The target is the Thermococcus mRNA interferase RelE/StbE, or possibly one domain of it: MSSGGSWVYKLLFHREVLKDMKKIPPETQLRIKQVLQTLKIAPESIHKKPLKGYDDLFSVRVGDYRIIIEPNHEENIIFVWMISHRGKVYERLKRRKGE

The starting design is a 94-residue minibinder: QEEEIIKRVISLIKRLSVSIQEKILAALQANGKDAHMALFDILLEASDDDDDDDDDDEYYNLLTPFQKIIQQDPKAFIEVEDILEEIIKAKKKQ

Folding the sequences together gives this model.
Amino acid sequence: MSSGGSWVYKLLFHREVLKDMKKIPPETQLRIKQVLQTLKIAPESIHKKPLKGYDDLFSVRVGDYRIIIEPNHEENIIFVWMISHRGKVYERLKRRKGE
Amino acid sequence: QEEEIIKRVISLIKRLSVSIQEKILAALQANGKDAHMALFDILLEASDDDDDDDDDDEYYNLLTPFQKIIQQDPKAFIEVEDILEEIIKAKKKQ
């Protein structure tokens, strides 16, 4: 178990995540930002589901949306790949990672 | 090389409003090398606040190289911060 200030993760964002967020209603954007802040400061408090078909990716639920992340514990980085409606995650992620 | 990346980032920042430039500088000064999320928030708010959807490439083009500077290049980070501070001071004087 690791916690404390020396454990603060850096969030890095795939370039398309700005566009992902712009498509989401403002009130849901606020909820997503709160979850992202919690991921940065206290990632263990956020439930993360392993993403089917990927060993290193996790899905974080925010209402009907999913934040797809790749934690790198060795470098204390959480890379945010995508924020998408739950029904479109797998399809869109394959294109984004395949690119 | 590093000078080219710095020039690119500064050029992109200059296309943003002075208000956004001030927010970026404040975020760098307050967070140092941990500025990634603050930068993302600033760029997202700027893109939501404009009525111009055709220029979203400014924010898109800025994010990736700026994140690289913050994460990987401490000399470039300091230089970007210093240049941005001077740009803003110059505009406030007239």

The site spans the target's K10–F13 strand, its R15–K22 helix and another helix carrying K33, L36, Q37 and K40, so hydrophobic side chains sit among many positive charges. The binder meets it mainly with helices 3 and 4. All structures and binding effects here are computed, not measured. Substitutions are always in the binder, and each design is built from and compared with the current lead, initially the starting design.

K33R+E45I is strongly disfavored by the calculation. The binder's loop residue K33 only grazes the target's K10, and E45 on helix 3 has no lasting partner. The variant cannot be placed reliably on the target, which such sparse contacts do not explain.

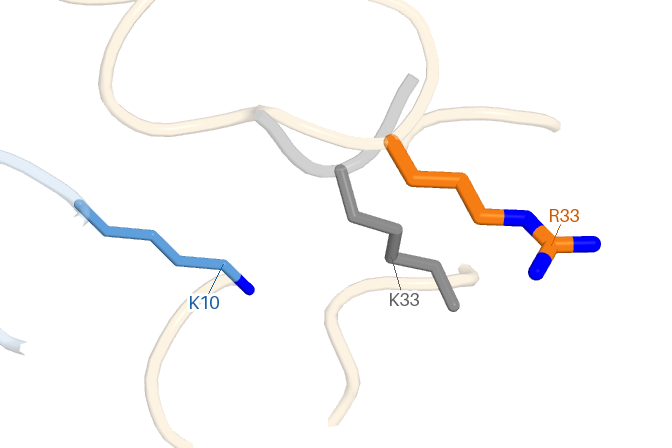
K33R near the target's K10, overlaid on the earlier pose, with old side chains gray, new ones orange and target residues blue. Each close-up shows one of several predicted models, with close polar atoms joined by dashes; a bond that most other predictions lack is treated as absent in the text.

E45N+Y60H is predicted to bind far worse. Y60, on helix 4, hydrogen-bonds to the target's R15 and lies against R15, E16 and K19. The shorter histidine may cover less of this surface, but no dependable pose emerges, and E45 changes too.

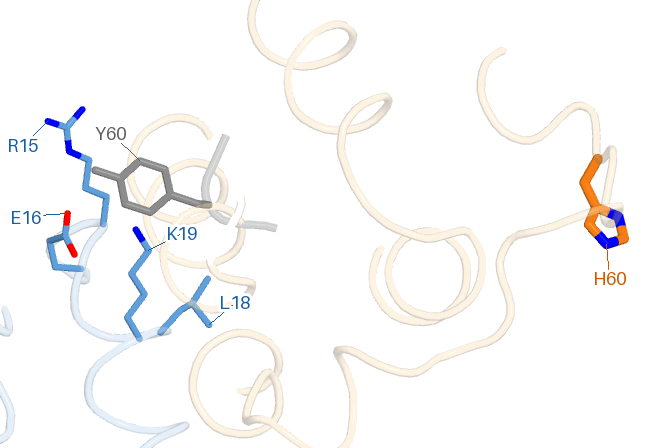
Y60H overlaid on the earlier pose, with the target's R15, E16, L18 and K19.

With D41E+E45Y+Y60W+L63I, predicted binding falls sharply. Tryptophan removes Y60's hydroxyl, isoleucine reshapes the side chain touching the target's L18, and D41 only brushes the target's K33. The binding mode becomes uncertain, and no single cause can be picked out.

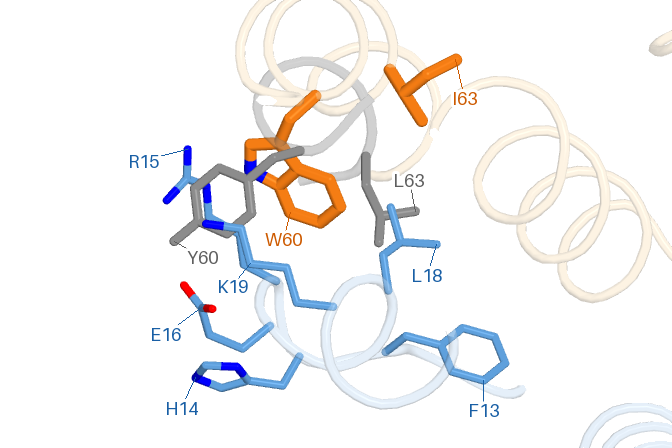
Y60W and L63I beside the target's F13–E16, L18 and K19.

The calculation heavily disfavors F40I+L44I+Y60W+Q71R. In the lead, F40 fills the patch formed by the target's F13, V17, L18 and M21, L44 adjoins it on L18 and M21, and Q71 is peripheral. Isoleucines may fit that patch poorly, though the variant's placement is too uncertain to tell.

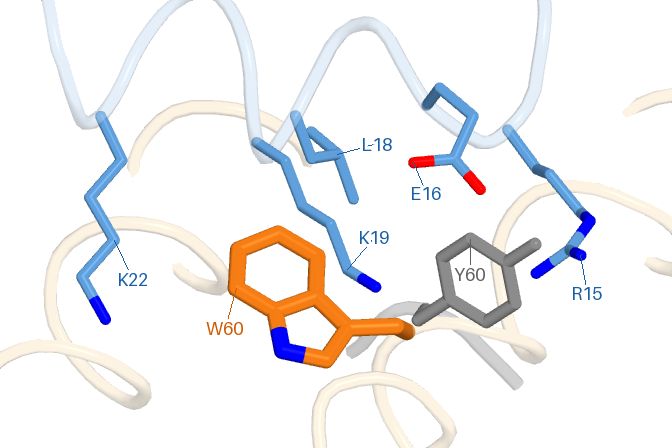
Y60W with the target's R15, E16, L18, K19 and K22.

H36D+M37L is predicted to bind better and becomes the current lead. On helix 3, H36 rests against the target's K10 and L12, whereas D36 hydrogen-bonds to the backbone of L11 and forms a salt bridge with the target's K40. The binder's L37 keeps methionine's contacts with the target's L11, L36 and Q37 and also reaches K40. A carboxylate that serves both a strand backbone and a lysine is a plausible source of the gain, but the substitutions are not tested separately.

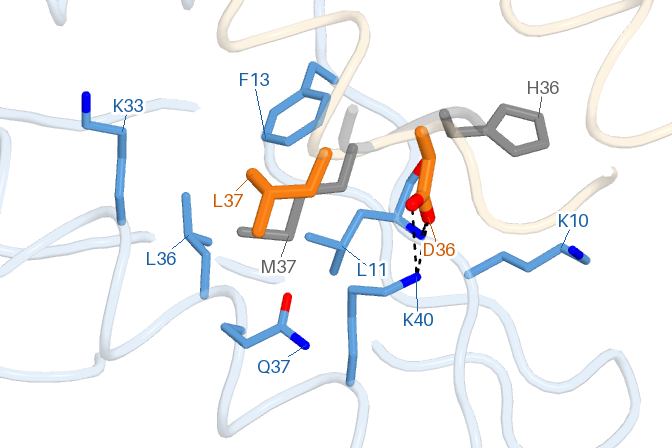
M37L and H36D among the target's K10, L11, F13, K33, L36, Q37 and K40.

L37D+F40I+D55H+Y60Q comes out far worse in predicted binding, with no trustworthy pose. It puts a charge where leucine meets the target's L11 and L36, removes the F40 ring, and replaces Y60, now lying on the target's L18 and K19. D55 has no regular partner. Lost hydrophobic contact is a likely explanation.

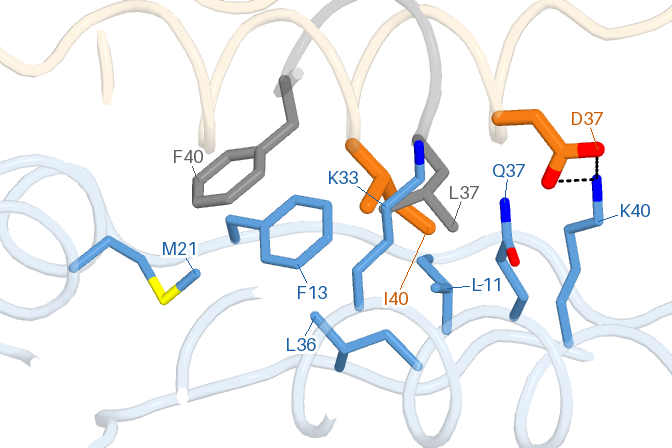
L37D and F40I with the target's L11, F13, M21, K33, L36, Q37 and K40.

D48S+Y60E is favored by the calculation and is carried forward. Position 48 stays at the fringe of the target's K22 with either residue. At 60, glutamate trades tyrosine's contact with L18 for salt bridges to the target's R15 and K19. Of the replacements tried at 60, it is the first with a negative charge, which suggests that charge pairing suits this basic helix.

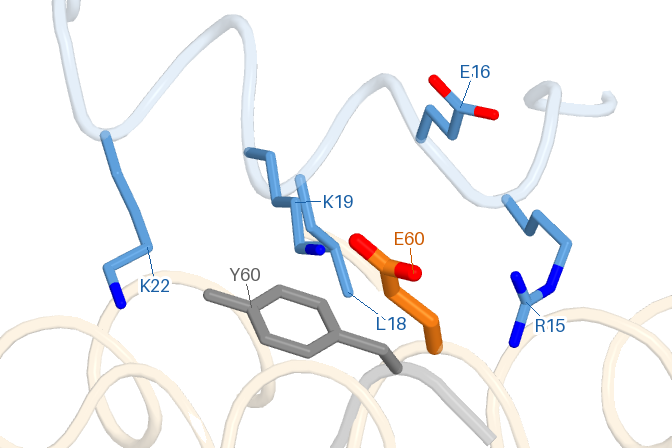
Y60E beside the target's R15, E16, L18, K19 and K22.

D36A+Q67N is predicted to bind much worse, and the model cannot settle on a pose. Alanine can make neither D36's hydrogen bond to the target's L11 backbone nor its salt bridge to K40. Asparagine shortens the helix 4 side chain that lies on the target's L12 and F13 and hydrogen-bonds to the F13 backbone. This pair alone cannot tell us which matters.

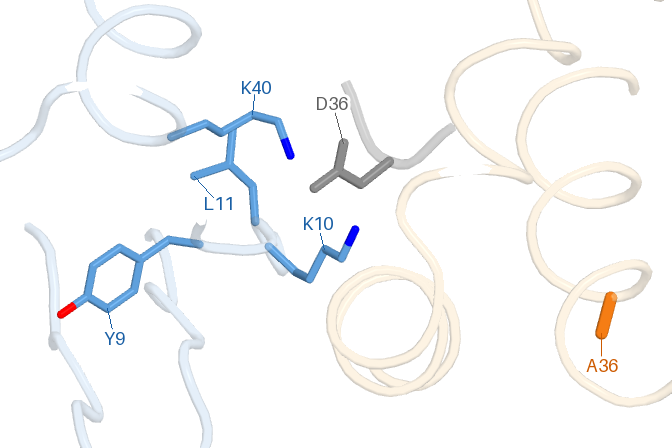
D36A overlaid on the earlier pose, with the target's Y9, K10, L11 and K40.

F40K+Q71D is strongly disfavored by the calculation. Lysine would bring a charge into the target's F13/V17/L18/M21 patch, while aspartate shortens a glutamine that now touches the target's K10 and L12. Burying a positive charge on an already basic face looks costly, although there is no reliable pose to check.

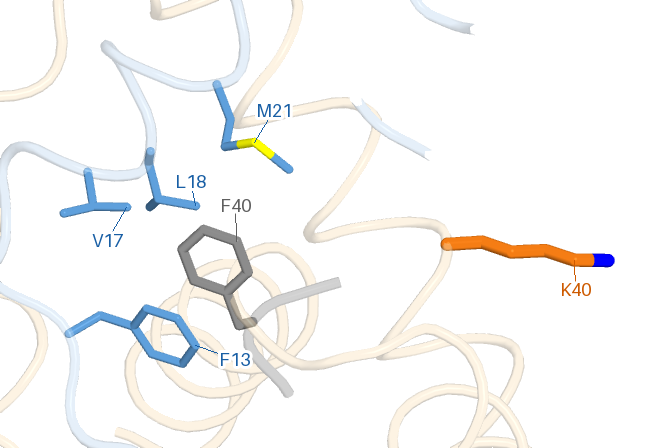
F40K overlaid on the earlier pose, with the target's F13, V17, L18 and M21.

S47V+D56I+Q67N+P74E improves predicted binding and takes over as the current lead. V47 gives up serine's backbone-mediated hydrogen bond to the target's K22 but stays against that lysine and reaches L18. I56 remains on the target's K19 without aspartate's salt bridge to K22. N67 keeps the L12 contact and the F13 backbone hydrogen bond, and position 74 stays off the interface. The binder's E60 shifts from K19 toward L18.

Extra hydrophobic coverage may drive the gain, though no substitution is isolated. Since N67 is tolerated here, D36A becomes the likelier cause of the drop with D36A+Q67N.

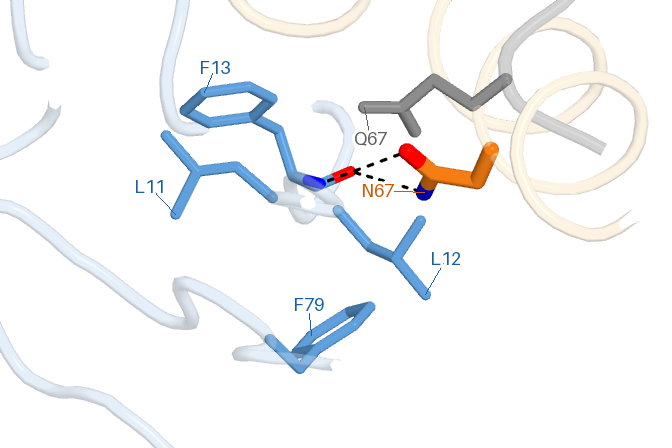
Q67N with the target's L11, L12, F13 and F79.

I70L+D73P leaves predicted binding about the same, so the lead stays. Leucine retains isoleucine's contact with the target's L12 but not with K10, and loop position 73 has no consistent partner either way. This edge seems to accept a similarly sized aliphatic residue.

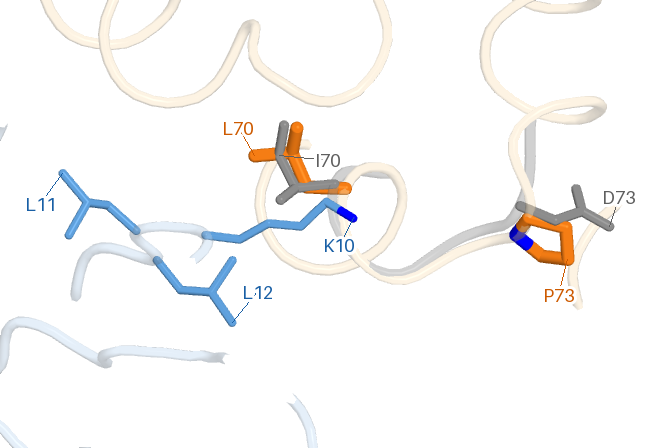
I70L and D73P near the target's K10, L11 and L12.

L43K+L63I is predicted to bind far worse. In the lead, L43 leans on the target's L18 and L63 on R15. Lysine would put a charge against a hydrophobic residue, and β-branched isoleucine may fit helix 4 less well. Both remain guesses, since the variant has no well-defined placement.

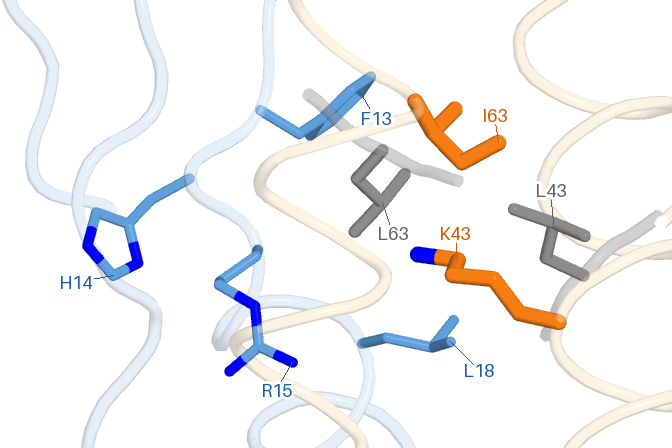
L63I and L43K overlaid on the earlier pose, with the target's F13, H14, R15 and L18.

The calculation disfavors I56Q+I70W by a wide margin. Q56 loses isoleucine's contact with the target's K19 and only skims K22, and the salt bridge from the binder's D53 to K22 disappears. W70 touches the target's L12 but not K10. Leucine also gave up K10 in a design that held level, so tryptophan's bulk or the losses around 56 are better suspects.

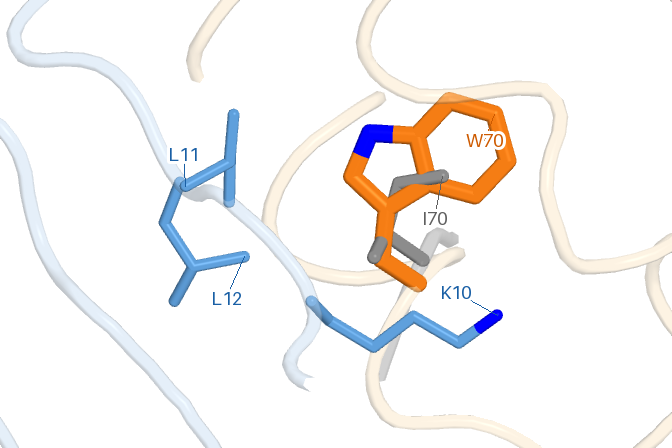
I70W beside the target's K10, L11 and L12.

For D52E+L63P, predicted binding is much worse and the pose is unresolved. D52 is a loop residue with no persistent target contact. Proline replaces the leucine against the target's R15 and, lacking a backbone NH, probably disrupts helix 4.

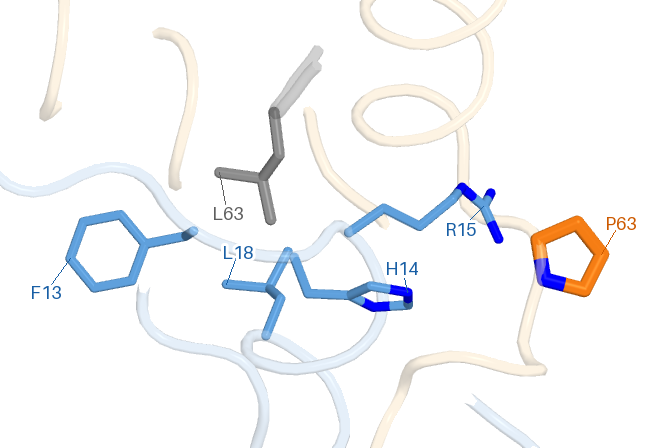
L63P overlaid on the earlier pose, with the target's F13, H14, R15 and L18.

L44F+E60Y is heavily disfavored by the calculation. F44 keeps leucine's contacts with the target's L18 and M21 and extends to K22, Q29 and K33. However, the binder's L37 loses the target's L11, D41 loses its salt bridge to the target's K33, and I56 loses K19. Y60 lies on L18 and K19 without glutamate's salt bridge to R15. The larger ring at 44 may displace its neighbors, and the lost charge at 60 may add to the cost.

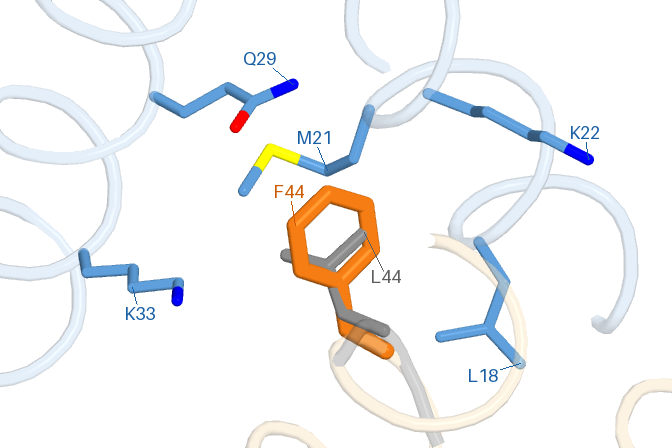
L44F with the target's L18, M21, K22, Q29 and K33.

T64I+N67K is predicted to bind far worse. Position 64 has only a glancing contact with the target's R15 before and after, though neighboring L63 loses its hold on that arginine. K67 still touches the target's L12 but drops the hydrogen bond to the F13 backbone. Glutamine and asparagine both make that bond, suggesting that the amide is what counts.

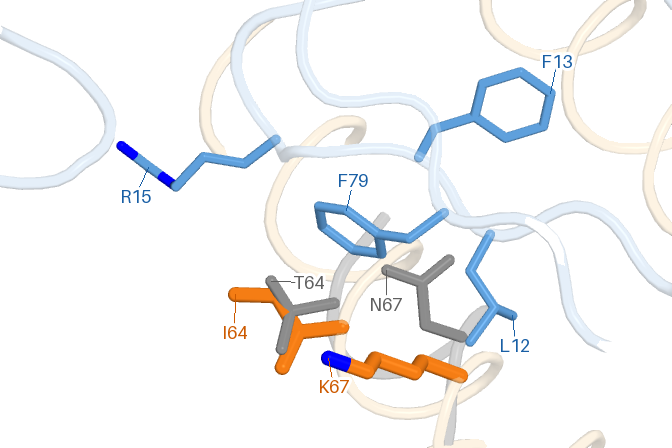
N67K and T64I with the target's L12, F13, R15 and F79.

Predicted binding drops steeply with K33E+D36E+L37I+F40V, which yields no convincing pose. Besides reversing the binder's loop charge near the target's K10, it lengthens the carboxylate bonded to the L11 backbone, reshapes the leucine against the target's L11 and L36, and shrinks F40. Conservative-looking changes may add up when they crowd into the core.

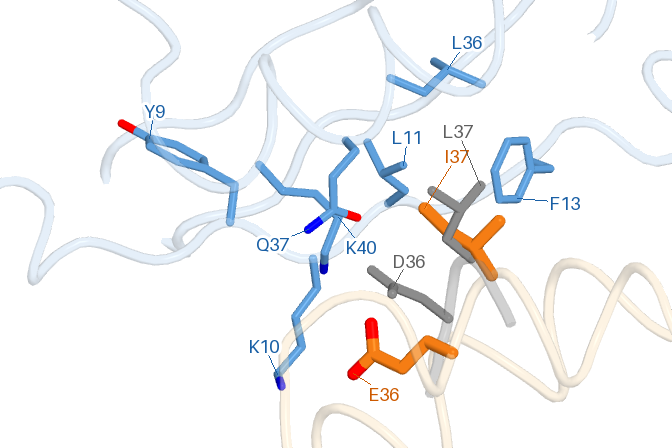
D36E and L37I overlaid on the earlier pose, with the target's Y9, K10, L11, F13, L36, Q37 and K40.

D34A+D57L is predicted to bind worse. Alanine removes the loop's salt bridge to the target's K10, and the binder's K33 now sits near that same lysine, like charge against like. Position 57 stays marginal to the target's R15. Poorer charge pairing is a reasonable explanation.

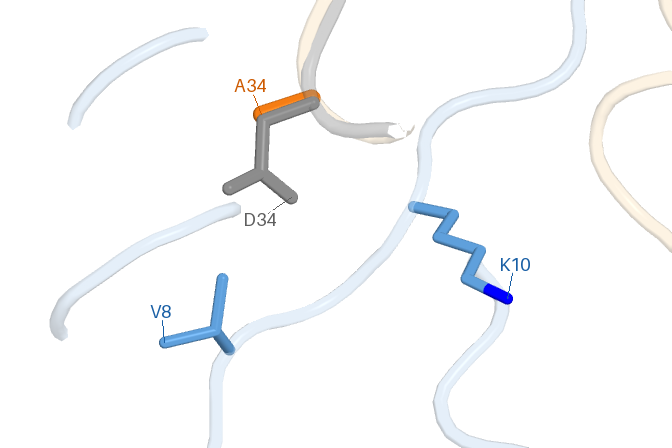
D34A near the target's V8 and K10.

D36Q+D41F+Y59F+Q71D is strongly disfavored by the calculation. Q36 loses both the hydrogen bond to the target's L11 backbone and the salt bridge to K40. F41 lies on the target's K33 and Q37 but forfeits the salt bridge to K33. D71 pulls back from the target's L12 and I77, while position 59 hardly meets L18 with either ring. The added nonpolar contact apparently cannot make up for these losses.

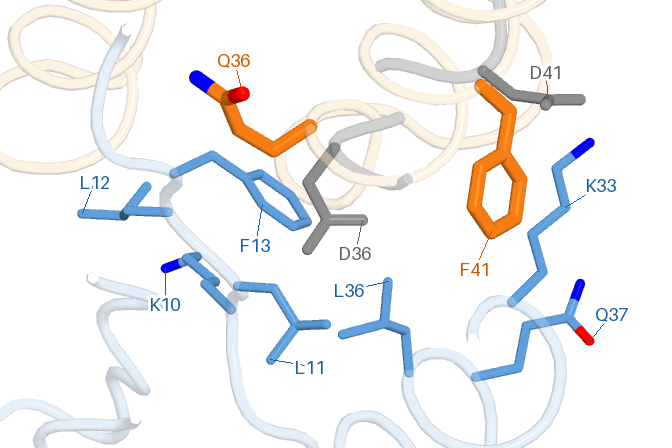
D36Q and D41F with the target's K10–F13, K33, L36 and Q37.

The best design overall carries H36D+M37L+S47V+D48S+D56I+Y60E+Q67N+P74E. It is predicted to bind far better than the start, with a confidently modelled interface. Its sequence is: QEEEIIKRVISLIKRLSVSIQEKILAALQANGKDADLALFDILLEAVSDDDDDDDIDEYENLLTPFNKIIQQDEKAFIEVEDILEEIIKAKKKQ

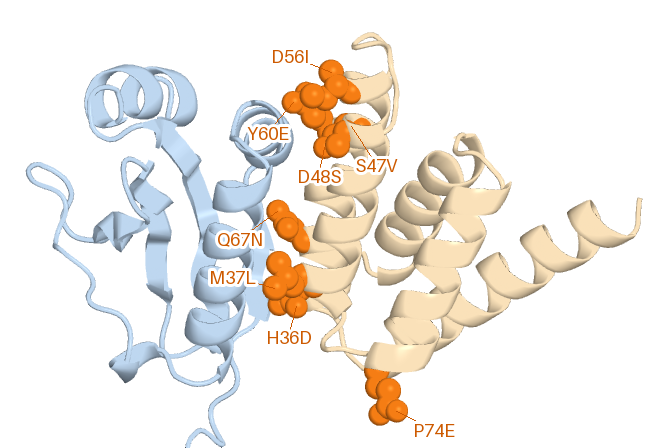
The final complex, with the target pale blue, the binder pale orange and side chains that differ from the start as orange spheres.

The predictions favor a hydrophobic center on helix 3: phenylalanine at 40 on the target's F13, V17, L18 and M21, leucine at 37 against the target's L11 and L36, and L43, L44 and V47 around its L18. On helix 4, they favor aliphatic residues at 56, 63 and 70, against the target's K19, R15 and L12 respectively, with Q71 beside L12 and I77.

Along the target's strand, they favor backbone hydrogen bonds, from aspartate at 36 to L11 and from an amide at 67 to F13. Around the rim, they favor acids facing the target's basic residues: D34 to K10, D36 to K40, D41 to K33, D53 to K22 and E60 to R15.

The predictions argue against charges at 37, 40 or 43, smaller residues at 40, bulky aromatics at 44 or 70, lysine at 67, proline within helix 4, and removing the acids at 34, 36 or 60. Every design combines substitutions, so these preferences for individual positions remain inferences.